Engineer: The target is an Hsp20/alpha crystallin family protein from Bacillaceae: MDMEKVKMWLELTNKYQKDDFWRGLFNHGIPERMVHADDFPLYDIYKNDSAICLILEVPGLSRSDLSVALRQGDTLVVKGISRTLFPADMEVKRERFYGEFERLIPLPEPTETRFIQSTFQDGILQVTYPRQTAGTADRQEDNRIL

The starting design is an antibody Fv, numbered sequentially along each chain: VH: QVQLQQSGADLVRPGASVKLSCTASGFTITDVPIHWVKQRPEQGLEWIGRINLEEDDIKYAPKFQDKATLTADTSSNTAYLQLSSLTSEDTAVYYCGREGLMDSWGQGTTLTVSS VL: DIVMTQSQKLMSTSVGDRVSITCKASQIIINFLAWYQQKPGQSPKPLIYLASSRFTGVPDRFTGSGSGTDFTLTINNVQSDDLADYFCLQIFNTPYTFGAGTKLELK

In silico complex, binder last:
């Protein structure tokens, strides 16, 4: 038995409260693997002299399944729900994430919603904004981008 | 408010070197990159390179790697373009620009290289 | 190097017309494209960044569109003050490269 796995298991138990955690594991019939909302969507961040571009993988989702907002100028908040078409009793193996998700993505540099461009195509959400904008990216409430 | 003030026109002989200046106001050159652009009527606009003091990085277009040297003086908030071994091909207007989007341009410096 | 092609060197128009100026990249540059206006004896003036966003103070009759490799600057209701040269610039990868320009003139 790997002692690092035991330690991780204990930390998960403490984090999620016993009843909710165990009920989720056994209801799905997946004793060893859990897919967390914190790991979805996967993303990359790219930067050059001119702009910052984020690439988010959201396979199988449509534009209407996503809510994207900017929090306080420095955090991209990506929310939504990923749904399976199949009843749980048909499941043999599951590696894809399904369920509600919210990912908080720290931006390498702050910005304002008015500078952000987004495109959504082929299960990829692309978010681009310029560097070194003249106005300050002041703290503000969440602003919708999608 | 944001301004880039370039040095005046210059007339130089082939083989010499020249140092063109670009003084910023309304922002600090340590905070954003300064880009340099060459313009000739037949050749259009050509990016020379940029100096990024925040990241301590200088990039040159390959064409200008052995021609141009970018420097800066933070105490005077001034960026410099030095051109060496001047030829008639270096006769052009030279612009400096603020940041990678070049959202502000200097007025341009006309350099004439005359034999 | 990324080559930026403006196939229209000269375009004739009339005041009030709608004009479209094109720019094509030799490879995908996503939306890392800017547009500039230049009048004789002046430095370039910024119009559009990231393919479709207007710089502060640019009239809304200037619109940018496109992504990937094909980009368009559209000028609606052309004014006499819009008669100038127009350049695209790719800001995706160094060396940054300009299109050769499109001159807009009166018929």
């Amino acid at each position: 038995m790997d002692m690092e796995k035991v330690k991780m298991w204990l930390e998960l138990t403490n984090k999620y409260q016993k009843d909710d955690f165990w009920r989720g594991l056994f209801n799905h019939g997946i004793p060893e693997r859990m897919v967390h909302a914190d790991d979805f969507p996967l993303y990359d961040i790219y930067k050059n002299d001119s702009a910052i571009c984020l690439i988010l993988e959201v396979p199988g989702l449509s534009r209407s399944d996503l809510s994207v907002a900017l929090r306080q100028g420095d955090t991209l908040v990506v929310k939504g729900i990923s749904r399976t078409l199949f009843p749980a009793d048909m499941e043999v193996k599951r590696e894809r994430f399904y369920g509600e998700f919210e990912r908080l993505i720290p931006l390498p540099e702050p910005t304002e919603t008015r500078f952000i461009q987004s495109t959504f195509q082929d299960g990829i959400l692309q978010v681009t904004y310029p560097r070194q904008t003249a106005g300050t990216a002041d703290r503000q409430e969440d602003n919708r981008i999608l | 408010q944001v301004q880039l003030q370039q040095s005046g026109a210059d007339l130089v002989r082939p083989g010499a070197s020249v140092k063109l200046s670009c003084t910023a106001s309304g922002f600090t050159i340590t905070d954003v990159p300064i880009h340099w652009v060459k313009q000739r009527p037949e050749q259009g606009l050509e990016w020379i390179g940029r100096i990024n003091l925040e990241e301590d990085d200088i990039k040159y277009a390959p064409k200008f790697q052995d021609k141009a040297t970018l420097t800066a003086d933070t105490s005077s908030n001034t960026a410099y373009l030095q051109l060496s071994s001047l030829t008639s091909e270096d006769t052009a207007v030279y612009y400096c620009g603020r940041e990678g989007l070049m959202d502000s341009w200097g007025q341009g410096t006309t350099l004439t290289v005359s034999s | 190097d990324i080559v930026m092609t403006q196939s229209q060197k000269l375009m004739s128009t009339s005041v009030g017309d709608r004009v479209s100026i094109t720019c094509k990249a030799s490879q995908i540059i996503i939306n890392f494209l800017a547009w500039y206006q230049q009048k004789p004896g002046q430095s370039p003036k910024p119009l559009i960044y990231l393919a479709s966003s207007r710089f502060t103070g640019v009239p809304d009759r200037f619109t940018g569109s496109g992504s990937g490799t094909d980009f368009t600057l559209t000028i609606n209701n052309v004014q006499s003050d819009d008669l100038a040269d127009y350049f695209c610039l790719q800001i995706f990868n160094t060396p940054y490269t300009f299109g050769a320009g499109t001159k807009l003139e009166l018929k």

How does it sit?

Analyst: All structures and effects here come from computation, not from experiment. The Fv gathers around the target loop from Asn48 to Ser50. VH Arg50 forms a salt bridge with target Asp49, while the backbones of VL Ile91 and Phe92 hydrogen-bond to target Asn48. Alongside, VL Leu50 lies against the target strand from Thr128 to Pro130, and polar VL residues meet target Gln117.

Engineer: VL Ser52, in CDR-L2, hydrogen-bonds to target Gln117. Does Ser52Arg leave binding intact?

Analyst: Yes, predicted binding is essentially untouched. Arginine rests against target Gln117 and bonds to the backbone of target Ser118, apparently an even trade. The starting design remains the running best.

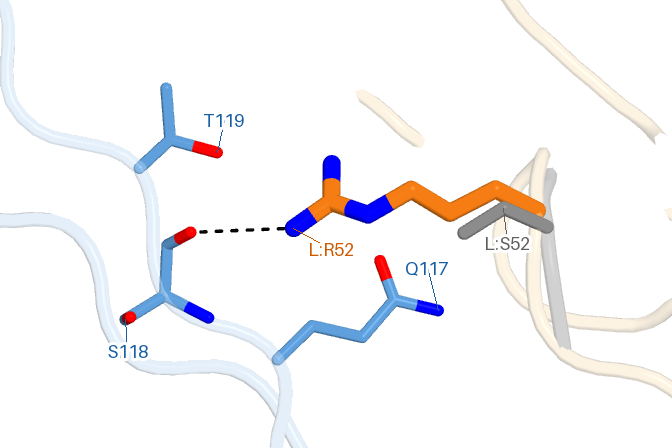
VL Ser52Arg, with the old side chain gray, the new one orange, and target Gln117, Ser118 and Thr119 blue. Here and below, any dashes link polar atoms that lie close in one sampled model; the description keeps to bonds found in a majority of the models.

Engineer: VH Leu101, in CDR-H3, sits against target Pro130. Is Leu101Asn deleterious?

Analyst: No, it is predicted to be advantageous, and this variant becomes the running best. Asparagine hydrogen-bonds to both the side chain and backbone of target Ser50, so a small amide probably suits this polar loop better. VH Gly100 loses its bond to that serine, while VH Glu55 gains a salt bridge with target Lys47.

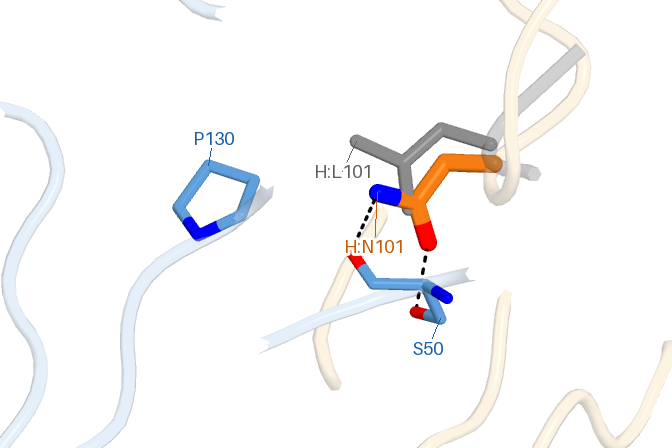
VH Leu101Asn with target Ser50 and Pro130.

Engineer: VL Tyr49, in the framework, touches target Pro130. Would Tyr49Val hurt?

Analyst: Yes, it's predicted to hurt badly. Valine still reaches the proline, but despite some new hydrogen bonds elsewhere, VH Glu55 loses its salt bridge with target Arg131 and VL Tyr96 its bond to target Asp49. The large ring may help position the surrounding interface.

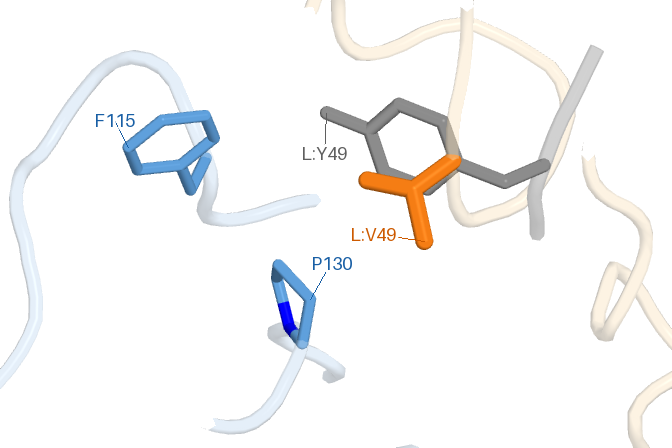
VL Tyr49Val with target Phe115 and Pro130.

Engineer: VL Phe92, in CDR-L3, bonds through its backbone to target Asn48. Does Phe92Tyr leave binding intact?

Analyst: No, it impairs predicted binding. The backbone bond survives, but VH Asn101 loses a hydrogen bond to target Ser50, and VL Leu50 parts from target Ala51. The added hydroxyl may disturb the fit indirectly.

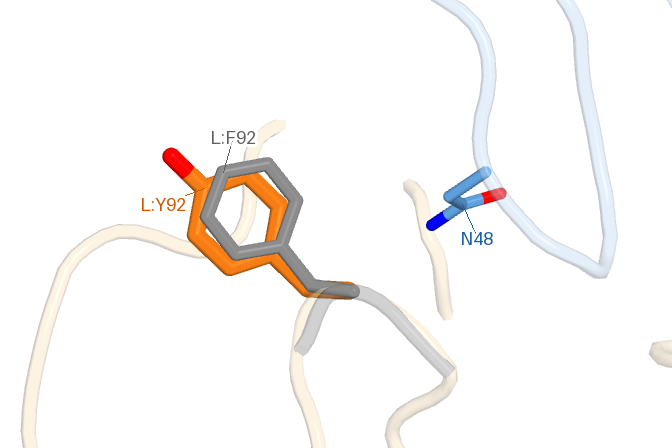
VL Phe92Tyr with target Asn48.

Engineer: VL Tyr96, also in CDR-L3, lies against target Asp49 and hydrogen-bonds to it. Is Tyr96Trp deleterious?

Analyst: Yes, severely so in the prediction, which yields no reliable placement of the Fv. Tryptophan lacks the hydroxyl and may be too bulky beside this loop.

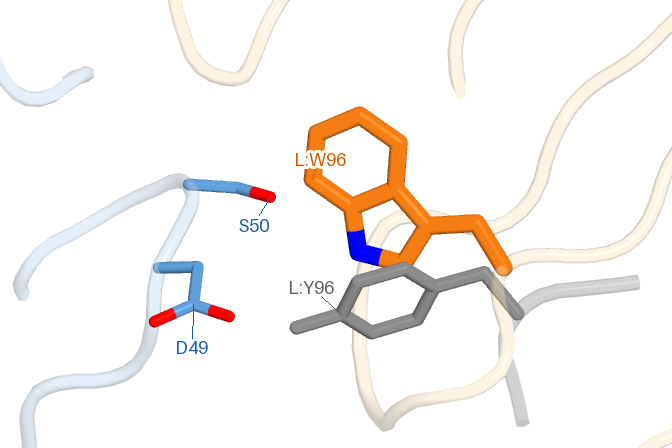
VL Tyr96Trp with target Asp49 and Ser50.

Engineer: VL Asn31, in CDR-L1, hydrogen-bonds to target Gln117, and VL Phe92 has its backbone bond to target Asn48. Would Asn31Asp with Phe92Gln hurt?

Analyst: Yes, the pair is predicted to hurt greatly, leaving the binding geometry uncertain. Losing a hydrogen-bond donor or an aromatic ring could each matter, and this variant cannot separate them.

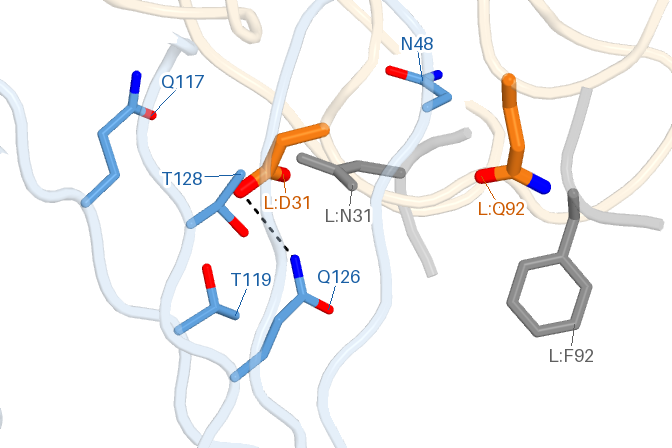
VL Asn31Asp and Phe92Gln with target Asn48, Gln117 and Thr128.

Engineer: VH Asn52, in CDR-H2, only grazes target Asp49. Does Asn52His leave binding intact?

Analyst: No, modelled binding is sharply impaired, and no dependable complex emerges. So slight a contact doesn't explain the loss, though the ring may not fit.

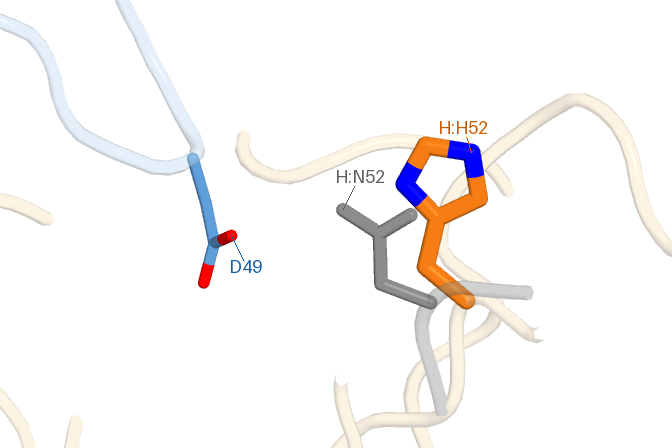
VH Asn52His, laid onto the earlier design's pose, with target Asp49.

Engineer: Back at VL Phe92, with its backbone bond to target Asn48, is Phe92Val deleterious?

Analyst: Yes, it is computed to be highly deleterious, with the docking unresolved. Being hydrophobic seems insufficient here; phenylalanine's shape may support the loop that presents that backbone.

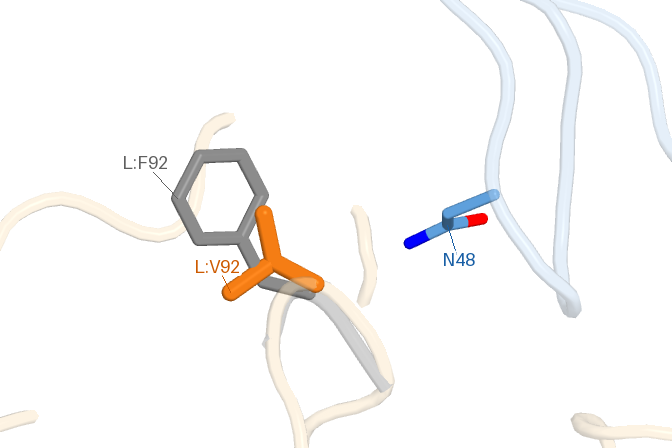
VL Phe92Val, overlaid on the earlier design's pose, with target Asn48.

Engineer: VH Arg50, in CDR-H2, pairs with target Asp49, and VL Phe32, in CDR-L1, covers target Asn48, Ala51 and Cys53. Would VH Arg50Asn with VL Phe32Tyr hurt?

Analyst: Yes, they're predicted to hurt a great deal, and the Fv has no convincing position. Removing the charge partner of target Asp49 is a plausible cause, but the new hydroxyl could also contribute.

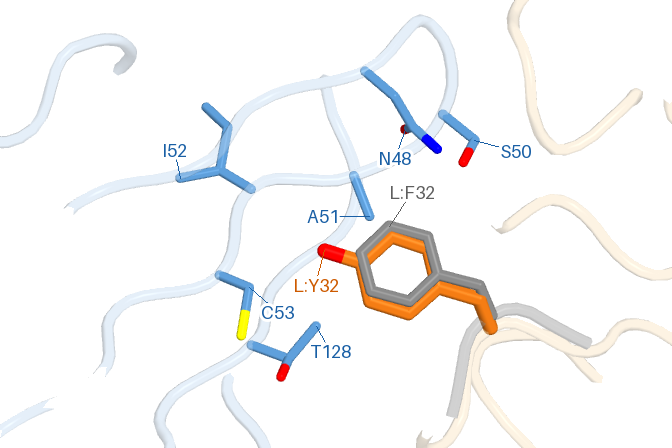
VL Phe32Tyr with target Asn48, Ala51 and Cys53.

Engineer: VH Gly100, in CDR-H3, brushes target Asp49, Ser50 and Gln132. Does Gly100Asp leave binding intact?

Analyst: No, predicted binding falls steeply, without a trustworthy arrangement to inspect. Aspartate may crowd the loop and repel target Asp49.

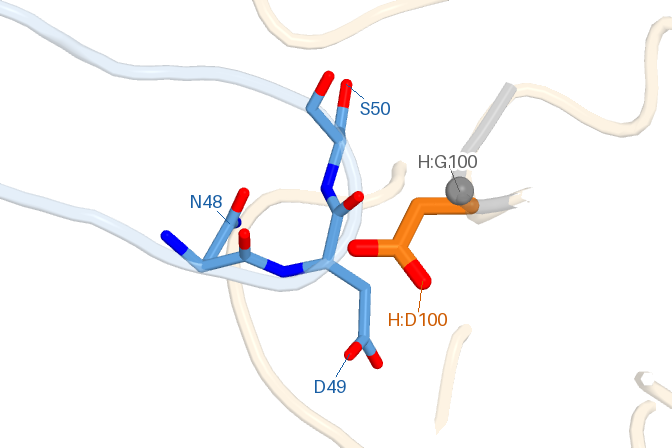
VH Gly100Asp, placed on the earlier design's pose, with target Asn48, Asp49 and Ser50.

Engineer: Is VL Phe92Asp deleterious, at the position whose backbone meets target Asn48?

Analyst: Yes, it is expected to be very damaging, and its contacts cannot be assigned with confidence. This again suggests a need for the phenyl ring, with tyrosine the closest and least harmful substitute.

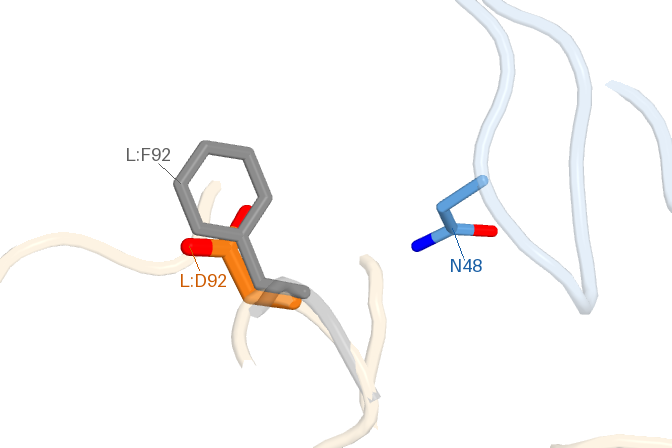
VL Phe92Asp with target Asn48.

Engineer: VL Asn31 bonds to target Gln117. Would Asn31Ser hurt?

Analyst: Yes, it's predicted to hurt severely, and no clear binding mode remains. Serine is polar too, but may be too short to replace the amide.

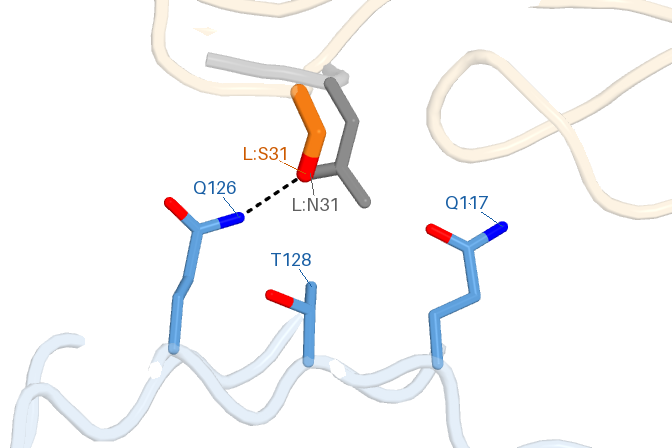
VL Asn31Ser with target Gln117, Gln126 and Thr128.

Engineer: VL Ile91, in CDR-L3, presses against target Ser50 and bonds through its backbone to target Asn48. Does Ile91Thr leave binding intact?

Analyst: Yes, and it improves predicted binding, joining VH Leu101Asn in the running best. Threonine keeps the backbone bond and adds a hydrogen bond to target Ser50, which probably prefers a hydroxyl neighbor. At target Asp49, VH Pro33 and His35 make contact as VL Tyr96 lets go.

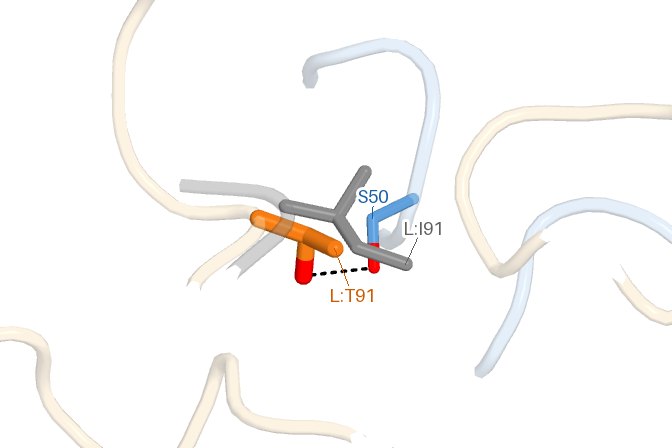
VL Ile91Thr with target Ser50.

Engineer: VH Asn101 hydrogen-bonds to target Ser50. VL Leu50, in CDR-L2, covers target Ala51 and Thr128 to Pro130, with a backbone bond to target Gln117. Is VH Asn101Tyr with VL Leu50Ser deleterious?

Analyst: Yes, the predicted loss is large, and the Fv shifts. Tyrosine touches target Ser50 without hydrogen bonding, and the new serine keeps only the backbone bond. Either the lost polar bonds or the lost packing could be responsible.

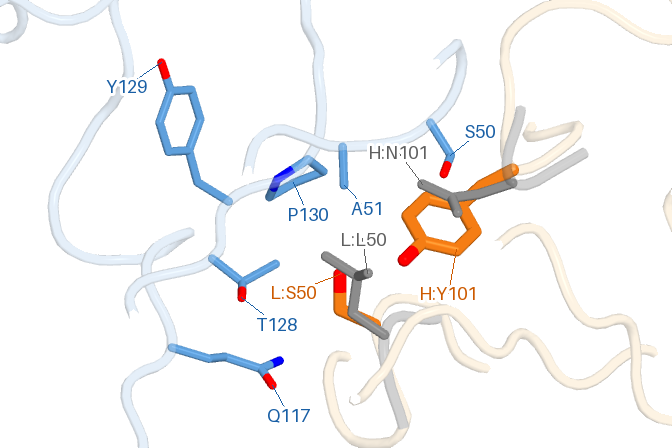
VL Leu50Ser and VH Asn101Tyr with target Ser50, Ala51, Gln117 and Thr128 to Pro130.

Engineer: VL Ser52 still bonds to target Gln117. Would Ser52Arg hurt on this running best?

Analyst: No, the prediction shows no real effect, and the edit isn't kept. Arginine again lies along target Gln117 and bonds to the backbone of target Ser118, seemingly just replacing what serine offers.

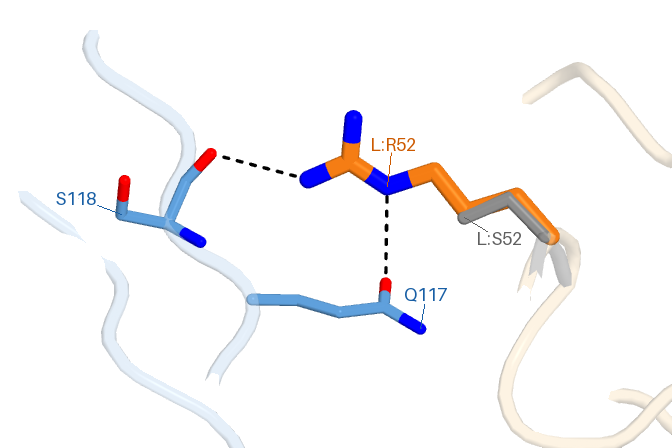
VL Ser52Arg with target Gln117 and Ser118.

Engineer: VH Gly100 now bonds backbone to backbone with target Asp49. Does Gly100Gln leave binding intact?

Analyst: No, it greatly impairs computed binding. Glutamine reaches target Gln132, but the Fv moves, and VH Pro33 and His35 lose target Asp49. Together with the aspartate variant, this suggests there is little room for a side chain, charged or not.

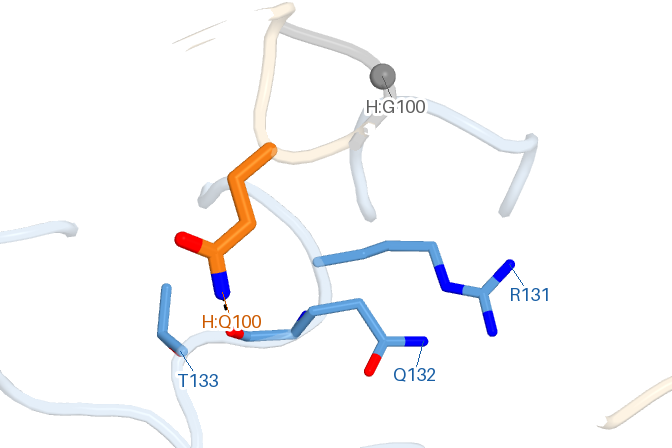
VH Gly100Gln, with the old binder laid onto the new pose, beside target Arg131, Gln132 and Thr133.

Engineer: VH Pro33, in CDR-H1, rests on target Asp49, and VH Glu99, in CDR-H3, skims target Asp49 and Gln132. Is Pro33Leu with Glu99Gly deleterious?

Analyst: No, the pair is predicted to be advantageous and enters the running best. Leucine keeps the contact with target Asp49 and bonds through its backbone to target Gln132, which the glycine only grazes. VH Arg98 gains a bond to that glutamine's backbone, though VH His35 loses target Asp49. Replacing proline frees a backbone NH, and removing glutamate may ease repulsion, but neither edit can be credited alone.

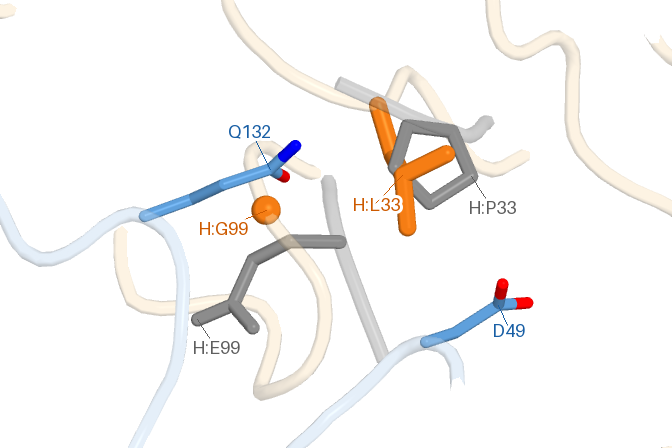
VH Pro33Leu and Glu99Gly with target Asp49 and Gln132.

Engineer: Which design is best overall?

Analyst: The one carrying VH Pro33Leu, Glu99Gly and Leu101Asn with VL Ile91Thr. Its interface is confidently modelled, and its predicted binding is far better than at the start: VH: QVQLQQSGADLVRPGASVKLSCTASGFTITDVLIHWVKQRPEQGLEWIGRINLEEDDIKYAPKFQDKATLTADTSSNTAYLQLSSLTSEDTAVYYCGRGGNMDSWGQGTTLTVSS VL: DIVMTQSQKLMSTSVGDRVSITCKASQIIINFLAWYQQKPGQSPKPLIYLASSRFTGVPDRFTGSGSGTDFTLTINNVQSDDLADYFCLQTFNTPYTFGAGTKLELK

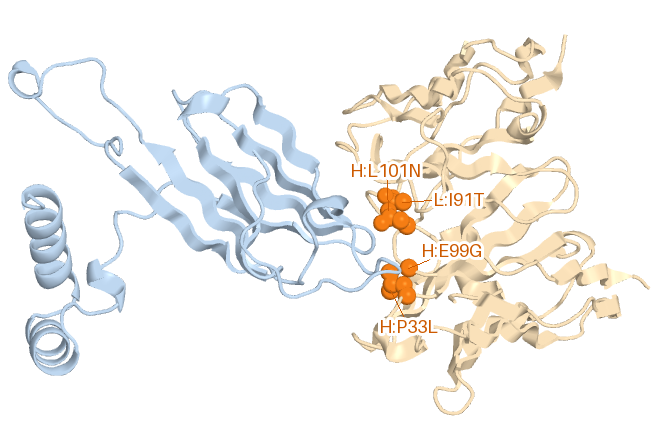
The whole final complex, with the target pale blue, the binder pale orange, and side chains that differ from the start as orange spheres.

Engineer: What does this target want from a binder?

Analyst: The predictions favor small polar partners for target Ser50, namely asparagine at VH 101 and threonine at VL 91. They also favor VH Leu33 and Gly99 together, near target Asp49 and Gln132. The best design keeps complementary charges, with VH Arg50 facing target Asp49 and VH Glu55 facing target Lys47 and Arg131. It also keeps hydrophobic cover from VL Phe32 and Leu50, and the VL Asn31 amide at target Gln117.

The predictions argue against replacing the rings of VL Tyr49 and Phe92, enlarging VL Tyr96 or VH Asn52, or adding a side chain at VH Gly100. Even a residue that touches the target lightly, or only through its backbone, can be hard to replace.